# Stepwise mutation of a minibinder against a putative amidophosphoribosyltransferase

The target was a putative amidophosphoribosyltransferase from Bacillales.

Target sequence: MNCLICRQPITEVITWNSLFTLSSRNIEPQICRQCNEKLEPITGEQCRICSRPFSKLEPKFRKQDLCNDCFNWEHNPEWQGLLTQNISVFHYNNFLKDLLAQFKFRGDHELVNIFTEPIQTKFKQTFDQKKPTIIIPVPLSIERQYERGFNQAQSLASLLSQQPIEEILERSHTEKQSKKNRSERLLTASPFHLKPDINPAQYKSKNLLIIDDIYTTGTTLRQIAKVLQPLSPNSIKSLTLARS

Starting binder sequence: MTLREVLEEMHRAVKRGASMDELRQIVRRAQDERAGQSSGPSTPKEAQAAIPLSEIFIQAIEEDDDDTAEDAIEVLAGMNPDDVLYNLYSRTQ

The two are predicted to dock like this:
């Protein structure tokens, strides 16, 4: 009845199209039209690897079918090929930024459900339905888990619960280190590790899908992909709610 | 404005809820202020390192990882400003 985002009563405008589709669906809207219109799906031509829309990108930052940033990742021997593809659902506009902040502080299970259809639709459109995909949510650090009490990536992953969901990663907190070698530490350190008791054979030749809320530079996702490489998966891809 | 001041302004702006567009405008303003200046050439090693370090900085401020952001500022502030600003502008598109 009330919009999950703005809390105003949902007022539906009945159209001829709505009347003619009545027999096919009984869908009760979870958010009002005004809030739904502020969610900006990524459409059109986009970077093959990170979903960056080319319509918003200056031509000098595009190299054929890659944005300049992904071109740089794929021309760095340490990082090339680690992340096959990231698929994002929405542009990270101010409305979605505020919405994700609200989700972070409330932990509202009903609020995450507004993303069910977009996430499931994007998953079905992009990934092979004939082979199982193992869903791997990005872990929070211990500090963030204590502050929030829940993991947004895990909540988003639960929207794909028909797939196996495997929490096989840990994230260490930031360590204080000598200011000497700061550059080397930043370039080589990863806060991510595999949990000690996993069975690597379970993941060999499997399609792995990392779930997170936001793709910013793709550093986190590539650090995770590097940690997953010893499992010898078939592919490592990511699905993120937003592209920043 | 120094490169360090630019990086610190970006960090503070994200803490206030700034968008990527707002970050891009901070970077563009810094580039405009430097128009016609030259820092001289970078070594190839420094130019190559500026790329991933800029990515680490942007990721850290967006993830509210203050320790990593502060470390990245310390390293980037000592690098060629034209290289760093170009990389930050690319990342904030």
């Amino acid at each position: 009845m009330n919009c999950l985002i703005c809390r105003q009563p949902i007022t539906e405008v009945i159209t001829w199209n709505s009347l003619f589709t009545l027999s096919s669906r009984n869908i009760e809207p979870q958010i009002c039209r005004q809030c739904n219109e502020k969610l900006e799906p990524i459409t059109g031509e986009q970077c093959r690897i990170c979903s960056r829309p080319f319509s918003k990108l200056e031509p000098k930052f595009r190299k054929q079918d890659l944005c300049n940033d992904c071109f740089n990742w794929e021309h760095n021997p340490e990082w090339q090929g680690l992340l096959t593809q990231n698929i994002s659902v929405f542009h990270y506009n101010n409305f979605l930024k505020d919405l994700l902040a609200q989700f972070k502080f409330r932990g509202d299970h009903e609020l995450v459900n507004i993303f069910t259809e977009p996430i499931q639709t994007k998953f079905k459109q992009t990934f092979d339905q004939k082979k199982p995909t193992i869903i791997i949510p990005v872990p929070l650090s211990i500090e963030r888990q204590y502050e929030r009490g829940f993991n947004q990536a895990q909540s988003l992953a639960s929207l794909l619960s028909q797939q196996p969901i495997e929490e096989i990663l840990e994230r260490s907190h930031t360590e204080k280190q000598s200011k000497k070698n700061r550059s080397e530490r930043l370039l080589t350190a990863s806060p991510f590790h595999l949990k000690p008791d996993i069975n690597p054979a379970q993941y060999k030749s499997k399609n792995l899908l990392i779930i997170d809320d936001i793709y910013t530079t793709g550093t986190t996702l590539r650090q995770i992909a590097k940690v997953l490489q010893p499992l010898s998966p078939n592919s490592i891809k990511s699905l993120t709610l937003a592209r920043s | 404005m120094t490169l360090r001041e630019v990086l610190e302004e970006m960090h503070r702006a994200v803490k206030r809820g700034a968008s990527m567009d707002e970050l891009r405008q901070i970077v563009r303003r810094a580039q405009d202020e430097r128009a016609g200046q030259s820092s001289g050439p970078s070594t190839p090693k420094e130019a190559q390192a500026a790329i991933p370090l800029s990515e680490i900085f942007i990721q850290a401020i967006e993830e509210d990882d203050d320790d990593t952001a502060e470390d990245a500022i310390e390293v980037l502030a000592g690098m060629n400003p034209d290289d760093v600003l170009y990389n930050l502008y690319s990342r904030t598109q």

Binding was never measured; every structure and outcome here is a computational prediction.

1. Asp71Glu lengthened a residue in the binder's helix 4 that formed salt bridges with target Arg182 and Arg185 and rested against Leu186. The predicted effect was a far looser hold on the target. No reliable complex emerged, so the starting binder remained the best design so far. Because glutamate keeps the charge and adds only one methylene group, the site probably depended on exact reach.

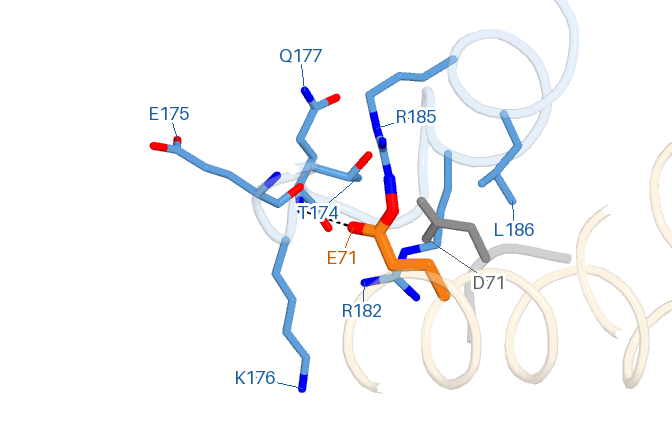
Asp71Glu near target Arg182, Arg185 and Leu186, with the old side chain in gray, the new one in orange and target residues in blue. Only one of the repeated predictions is pictured each time, with dashes for its possible hydrogen bonds; the text goes by what most predictions agree on, which may be fewer bonds.

2. Ile58Met and Tyr89Asn came together. In the binder, Ile58 of helix 3 touched target Thr217, while Tyr89 of helix 5 lay against target Glu58 and Phe61 and hydrogen-bonded to the glutamate. After both mutations, the binder showed a large loss in predicted affinity, and the pair was dropped. The new contacts were uncertain. Losing the aromatic ring or the branched isoleucine could have hurt, but this step could not separate the two.

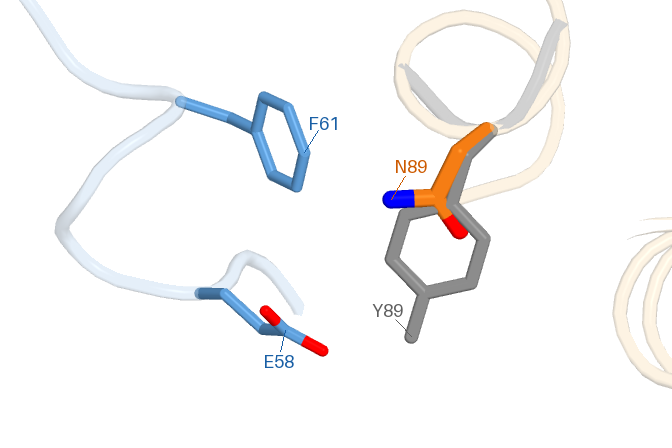
Tyr89Asn beside target Glu58 and Phe61, overlaid on the earlier design's pose.

3. Leu53Ser replaced a helix 3 residue that nestled against target Leu186 and Leu187. With this mutation applied, modelled binding was greatly reduced, so leucine stayed. The variant could not be placed with confidence. A small, polar serine was presumably a poor partner for two hydrophobic side chains.

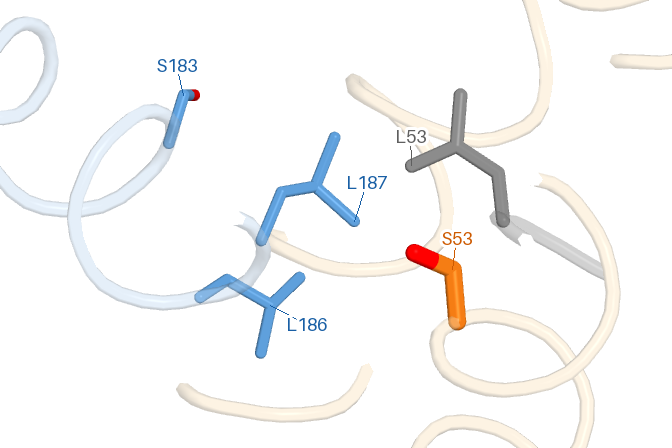
Leu53Ser with target Ser183, Leu186 and Leu187.

4. Gln59Val altered a helix 3 residue that hydrogen-bonded to target Thr217 and to the backbone of both Thr217 and Thr219. Carrying valine, the binder was severely impaired in predicted binding, and the mutation was set aside. There was no trustworthy interface to inspect, but valine's short hydrocarbon side chain cannot make glutamine's hydrogen bonds, which likely explains the loss.

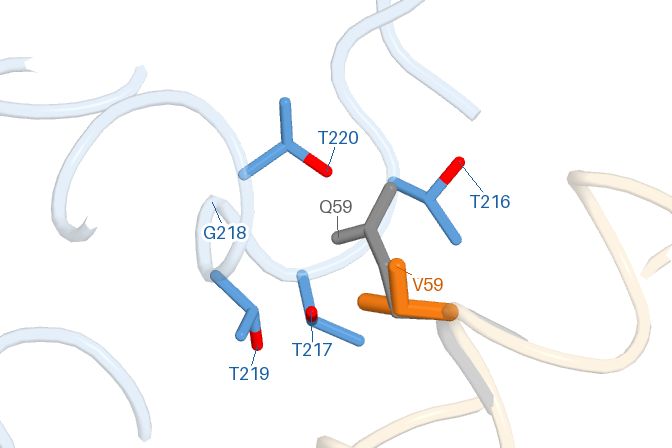
Gln59Val near target Thr217, Gly218 and Thr219, overlaid on the earlier design's pose.

5. Ile58Lys put a positive charge where the binder's isoleucine met target Thr217. This variant was predicted to engage the target far less strongly than the best design so far, and was not kept. Its position on the target was unresolved. The site may prefer a compact nonpolar side chain, an idea also compatible with step 2.

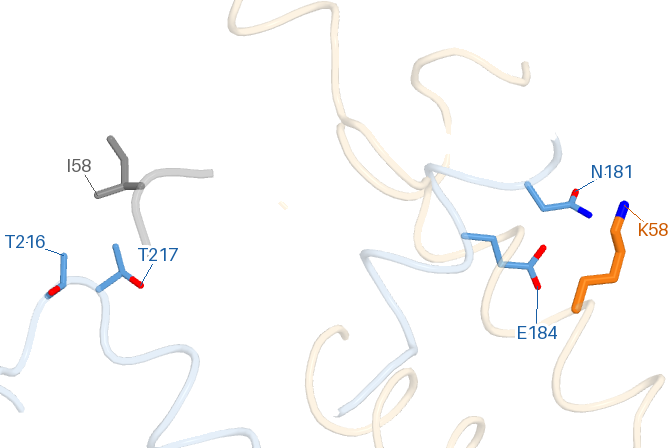
Ile58Lys near target Thr216 and Thr217, overlaid on the earlier design's pose.

6. Asp71Phe put an aromatic ring in place of the binder aspartate that paired with target Arg182 and Arg185. In short, much worse binding was expected, and aspartate stayed. No dependable contacts could be assigned. Phenylalanine cannot form salt bridges, and together with step 1 this suggested that both negative charge and small size mattered here.

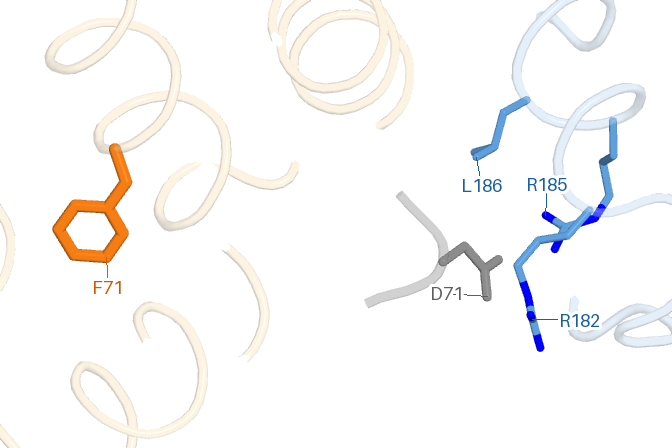
Asp71Phe with target Arg182, Arg185 and Leu186, overlaid on the earlier design's pose.

7. Asp64Ser and Glu74Gly changed a binder loop residue that grazed target Arg144 and a helix 4 residue that leaned on target Arg182. The computed hold was far looser, and both were discarded. The binding arrangement was unclear. Each mutation removed a negative charge near an arginine, and glycine can also destabilize a helix, so either or both could have been responsible.

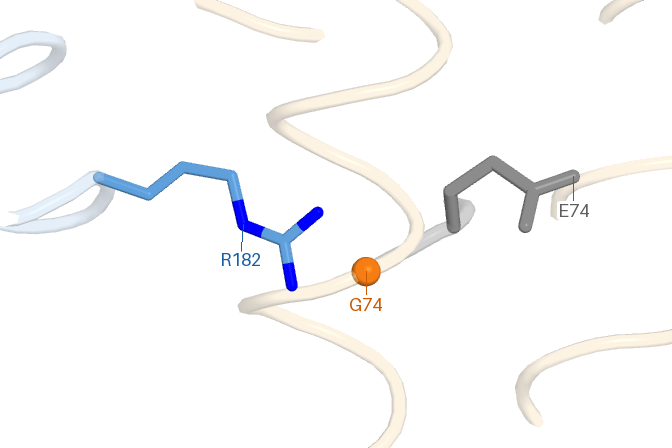
Glu74Gly beside target Arg182.

8. Gln93Tyr enlarged the binder's C-terminal residue, which sat against target Leu57, Glu58 and Phe61. After this mutation, predicted affinity fell sharply, so glutamine was retained. The modelled complex was too uncertain to show why, though a rigid ring may have been too bulky for the site.

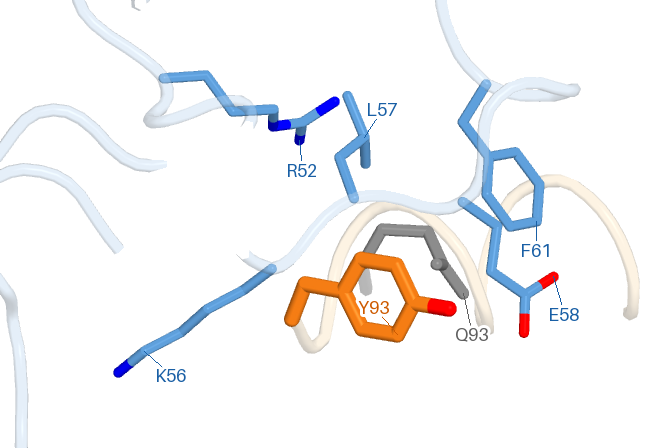
Gln93Tyr among target Leu57, Glu58 and Phe61.

9. Met20Arg and Glu62Arg introduced two arginines. Binder Met20, in helix 2, only brushed target Ser244, while binder Glu62, in helix 3, contacted target Thr216. With both applied, expected binding was greatly reduced, and neither was carried forward. No convincing complex formed in the prediction. Added positive charge may have suited this arginine-rich target surface poorly, but neither mutation was tested alone.

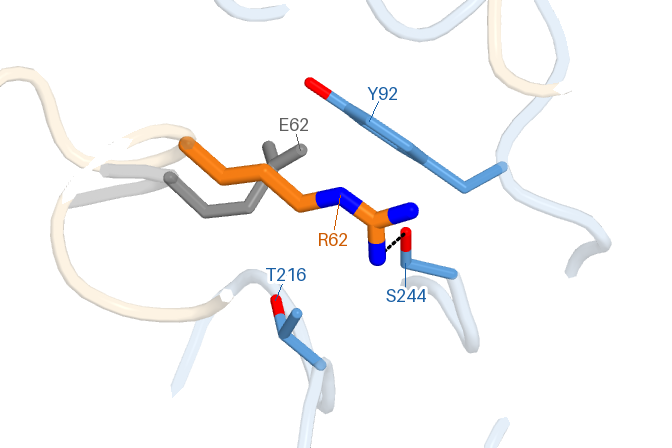
Glu62Arg near target Tyr92, Thr216 and Ser244.

10. Gln93Glu exchanged an amide for an acid at the binder position touching target Leu57, Glu58 and Phe61. Carrying it, the binder was heavily impaired in computed binding, leaving the starting sequence still the best design so far. New contacts could not be read reliably, though repulsion from target Glu58 was plausible. With step 8, this suggested a preference for a neutral side chain of moderate size.

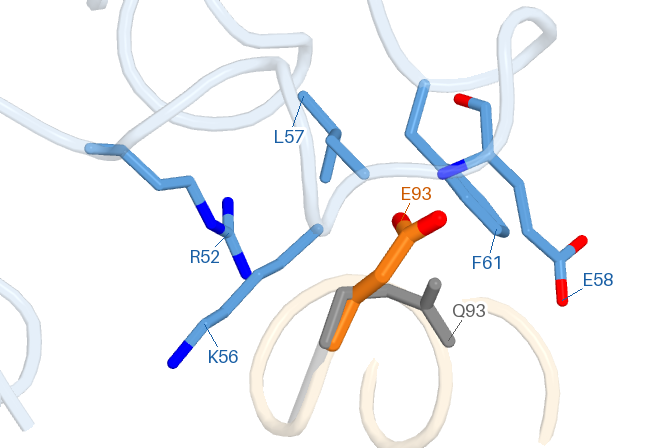
Gln93Glu near target Leu57, Glu58 and Phe61, overlaid on the earlier design's pose.

11. Glu55Arg reversed the charge of a helix 3 residue lying against target Trp73 and Thr217. The variant was predicted to engage the target more strongly and became the best design so far. Arginine kept both contacts, and binder Asp71 gained a salt bridge to target Lys176. Meanwhile, binder Gln59 lost its hydrogen bond to the backbone of target Thr219, and binder Arg91 lost its packing against target Asp69. Removing a negative charge near that aspartate may have outweighed these losses.

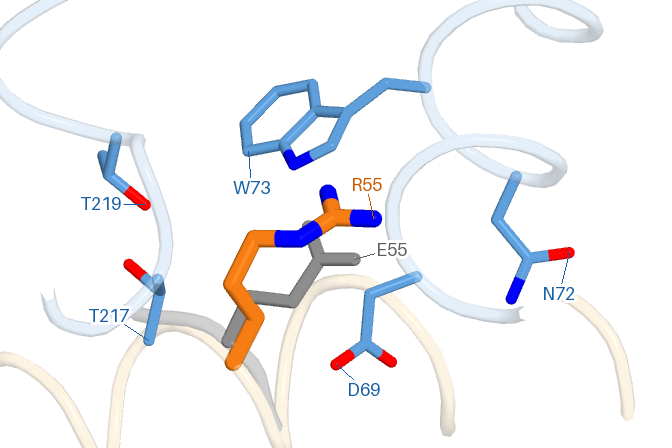
Glu55Arg with target Asp69, Trp73 and Thr217.

12. Arg55Met replaced the new arginine, still against target Trp73 and Thr217, with an uncharged side chain. Put briefly, far better binding was predicted, and methionine was carried forward. It touched target Asp69 as well as Trp73 and Thr217, and its backbone hydrogen-bonded to target Thr217 and Thr219. Binder Gln59 gained hydrogen bonds to the target backbone at Gly218 and Thr219, and binder Arg91 settled back against target Asp69, although the salt bridge to target Lys176 disappeared. A flexible, nonpolar chain probably suited the tryptophan better than either charged residue, letting helix 3 sit snugly against the target's threonine-rich stretch.

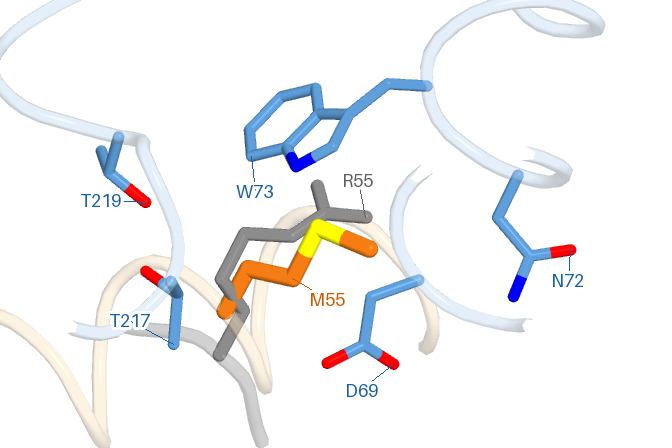
Arg55Met with target Asp69, Trp73, Thr217 and Thr219.

13. Ala72Arg enlarged a helix 4 residue that scarcely reached target Leu186. The predicted hold was looser, so alanine stayed. Arginine only skimmed target Arg185 and Leu187. Binder Pro52 gained contact with target Trp79, binder Ile56 traded target Leu186 for Thr219, and the backbones of binder Gly17 and Ala18 lost their hydrogen bonds to target Lys97. A long, positive side chain near target Arg185 may have shifted the binder while adding little of its own.

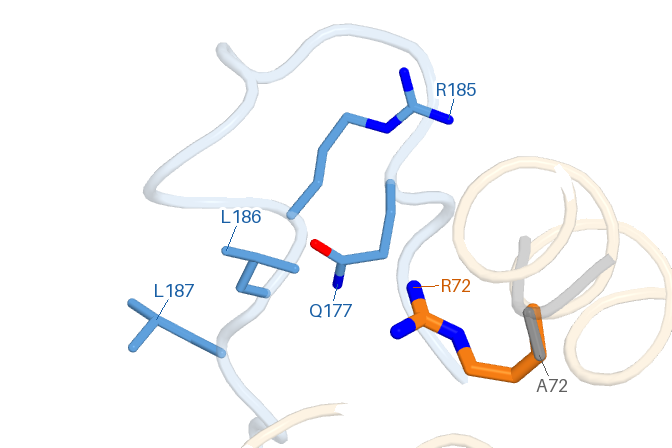
Ala72Arg near target Arg185, Leu186 and Leu187.

14. Ile56Val and Tyr86Val shortened two binder side chains, the first in helix 3 against target Leu186 and Leu187, the second in helix 5 against target Phe61. Afterward, predicted affinity was roughly level with the best design so far, and the pair was not adopted. Binder Val56 only grazed target Leu186 and Thr219, and Val86 had no consistent partner. Binder Tyr89 and Gln93 each lost an interaction with target Glu58, while binder Gln59 gained a hydrogen bond to target Thr220. Either the lost contacts contributed little or the new bond offset them.

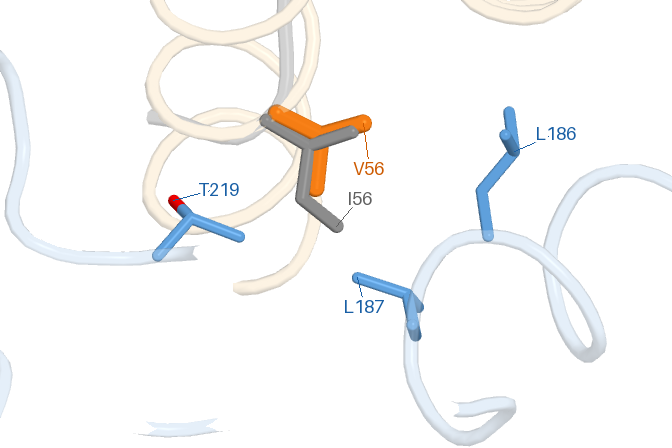
Ile56Val near target Leu186, Leu187 and Thr219.

15. Ser19Leu and Arg91Leu added two leucines. Binder Ser19, in a loop, lightly touched target Asn94 and Lys97, while binder Arg91, in helix 5, formed a salt bridge with target Asp69. With both applied, predicted binding was enhanced, and both were kept. Leu19 packed against target Tyr92, Asn93, Asn94 and Lys97. Leu91 gave up the salt bridge but lay against target Asp69 and Thr217, with its backbone hydrogen-bonded to target Arg52. Binder Met20 settled onto target Ser244, and binder Gln59 hydrogen-bonded to target Thr220. In exchange, binder Gly17 and Ala18 lost their bonds to target Lys97, and binder Met55 its packing on target Thr217. Broader packing probably drove the gain, though neither leucine could be credited alone.

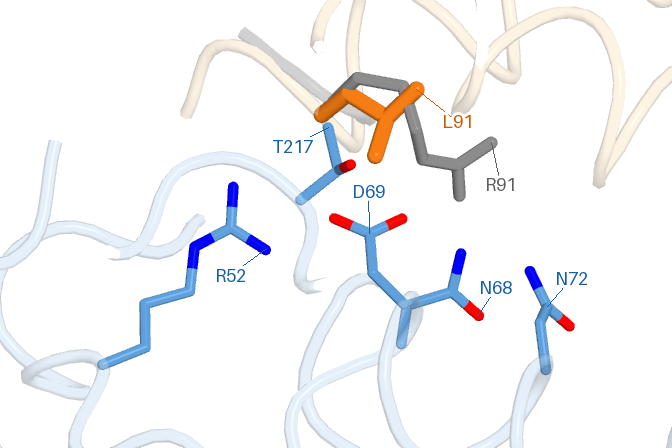
Arg91Leu with target Arg52, Asp69 and Thr217.

16. Asp65Thr changed a binder loop residue that touched and hydrogen-bonded to target Thr174. Carrying threonine, the binder was essentially unchanged in predicted binding, and aspartate was retained. The threonine made no persistent target contact, suggesting that this loop interaction contributed little.

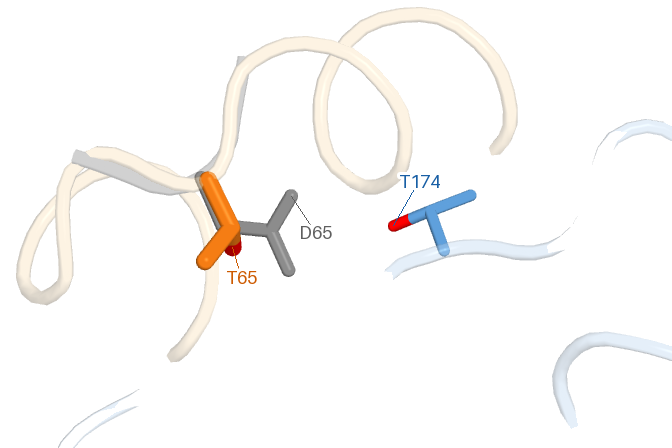
Asp65Thr beside target Thr174.

The best design overall came from step 15. It differed from the start by Ser19Leu, Glu55Met and Arg91Leu, and was predicted to bind far better.

Final binder sequence: MTLREVLEEMHRAVKRGALMDELRQIVRRAQDERAGQSSGPSTPKEAQAAIPLSMIFIQAIEEDDDDTAEDAIEVLAGMNPDDVLYNLYSLTQ

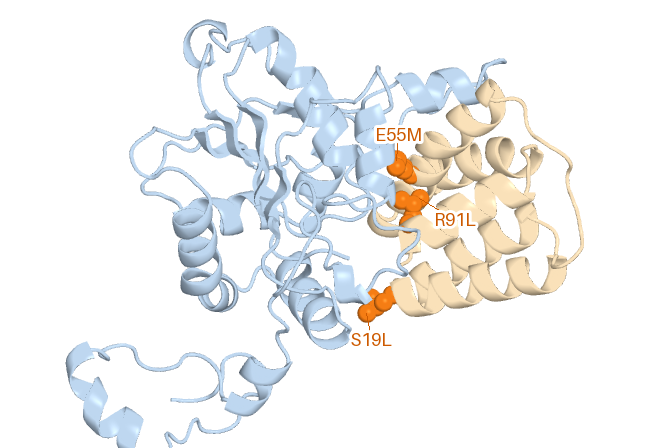
The whole final complex, with the target in pale blue, the binder in pale orange and the side chains that differ from the start as orange spheres.

Taken together, the predictions favored a binder whose helix 3 combined nonpolar packing with hydrogen bonds: Leu53 against target Leu186 and Leu187, Met55 against target Trp73, Ile58 against target Thr217, and Gln59 bonded along target Thr217 to Thr220. In helix 4, they favored a short, acidic Asp71 facing target Arg182 and Arg185, and at the C terminus a neutral Gln93 beside target Glu58 and Phe61. Leucines at binder positions 19 and 91 were favored as a pair. Keeping binder Met20, Glu62, Asp64, Glu74 and Tyr89 looked prudent, although these were changed only in double mutants.

The predictions argued against a charge at binder position 55, especially a negative one, a small polar residue at 53, lysine at 58 and loss of hydrogen bonding at 59. They also disfavored larger residues at 71, arginine at 72, and a bulky ring or an acid at 93. Threonine at 65 and the paired valines at 56 and 86 were tolerated but brought no predicted gain.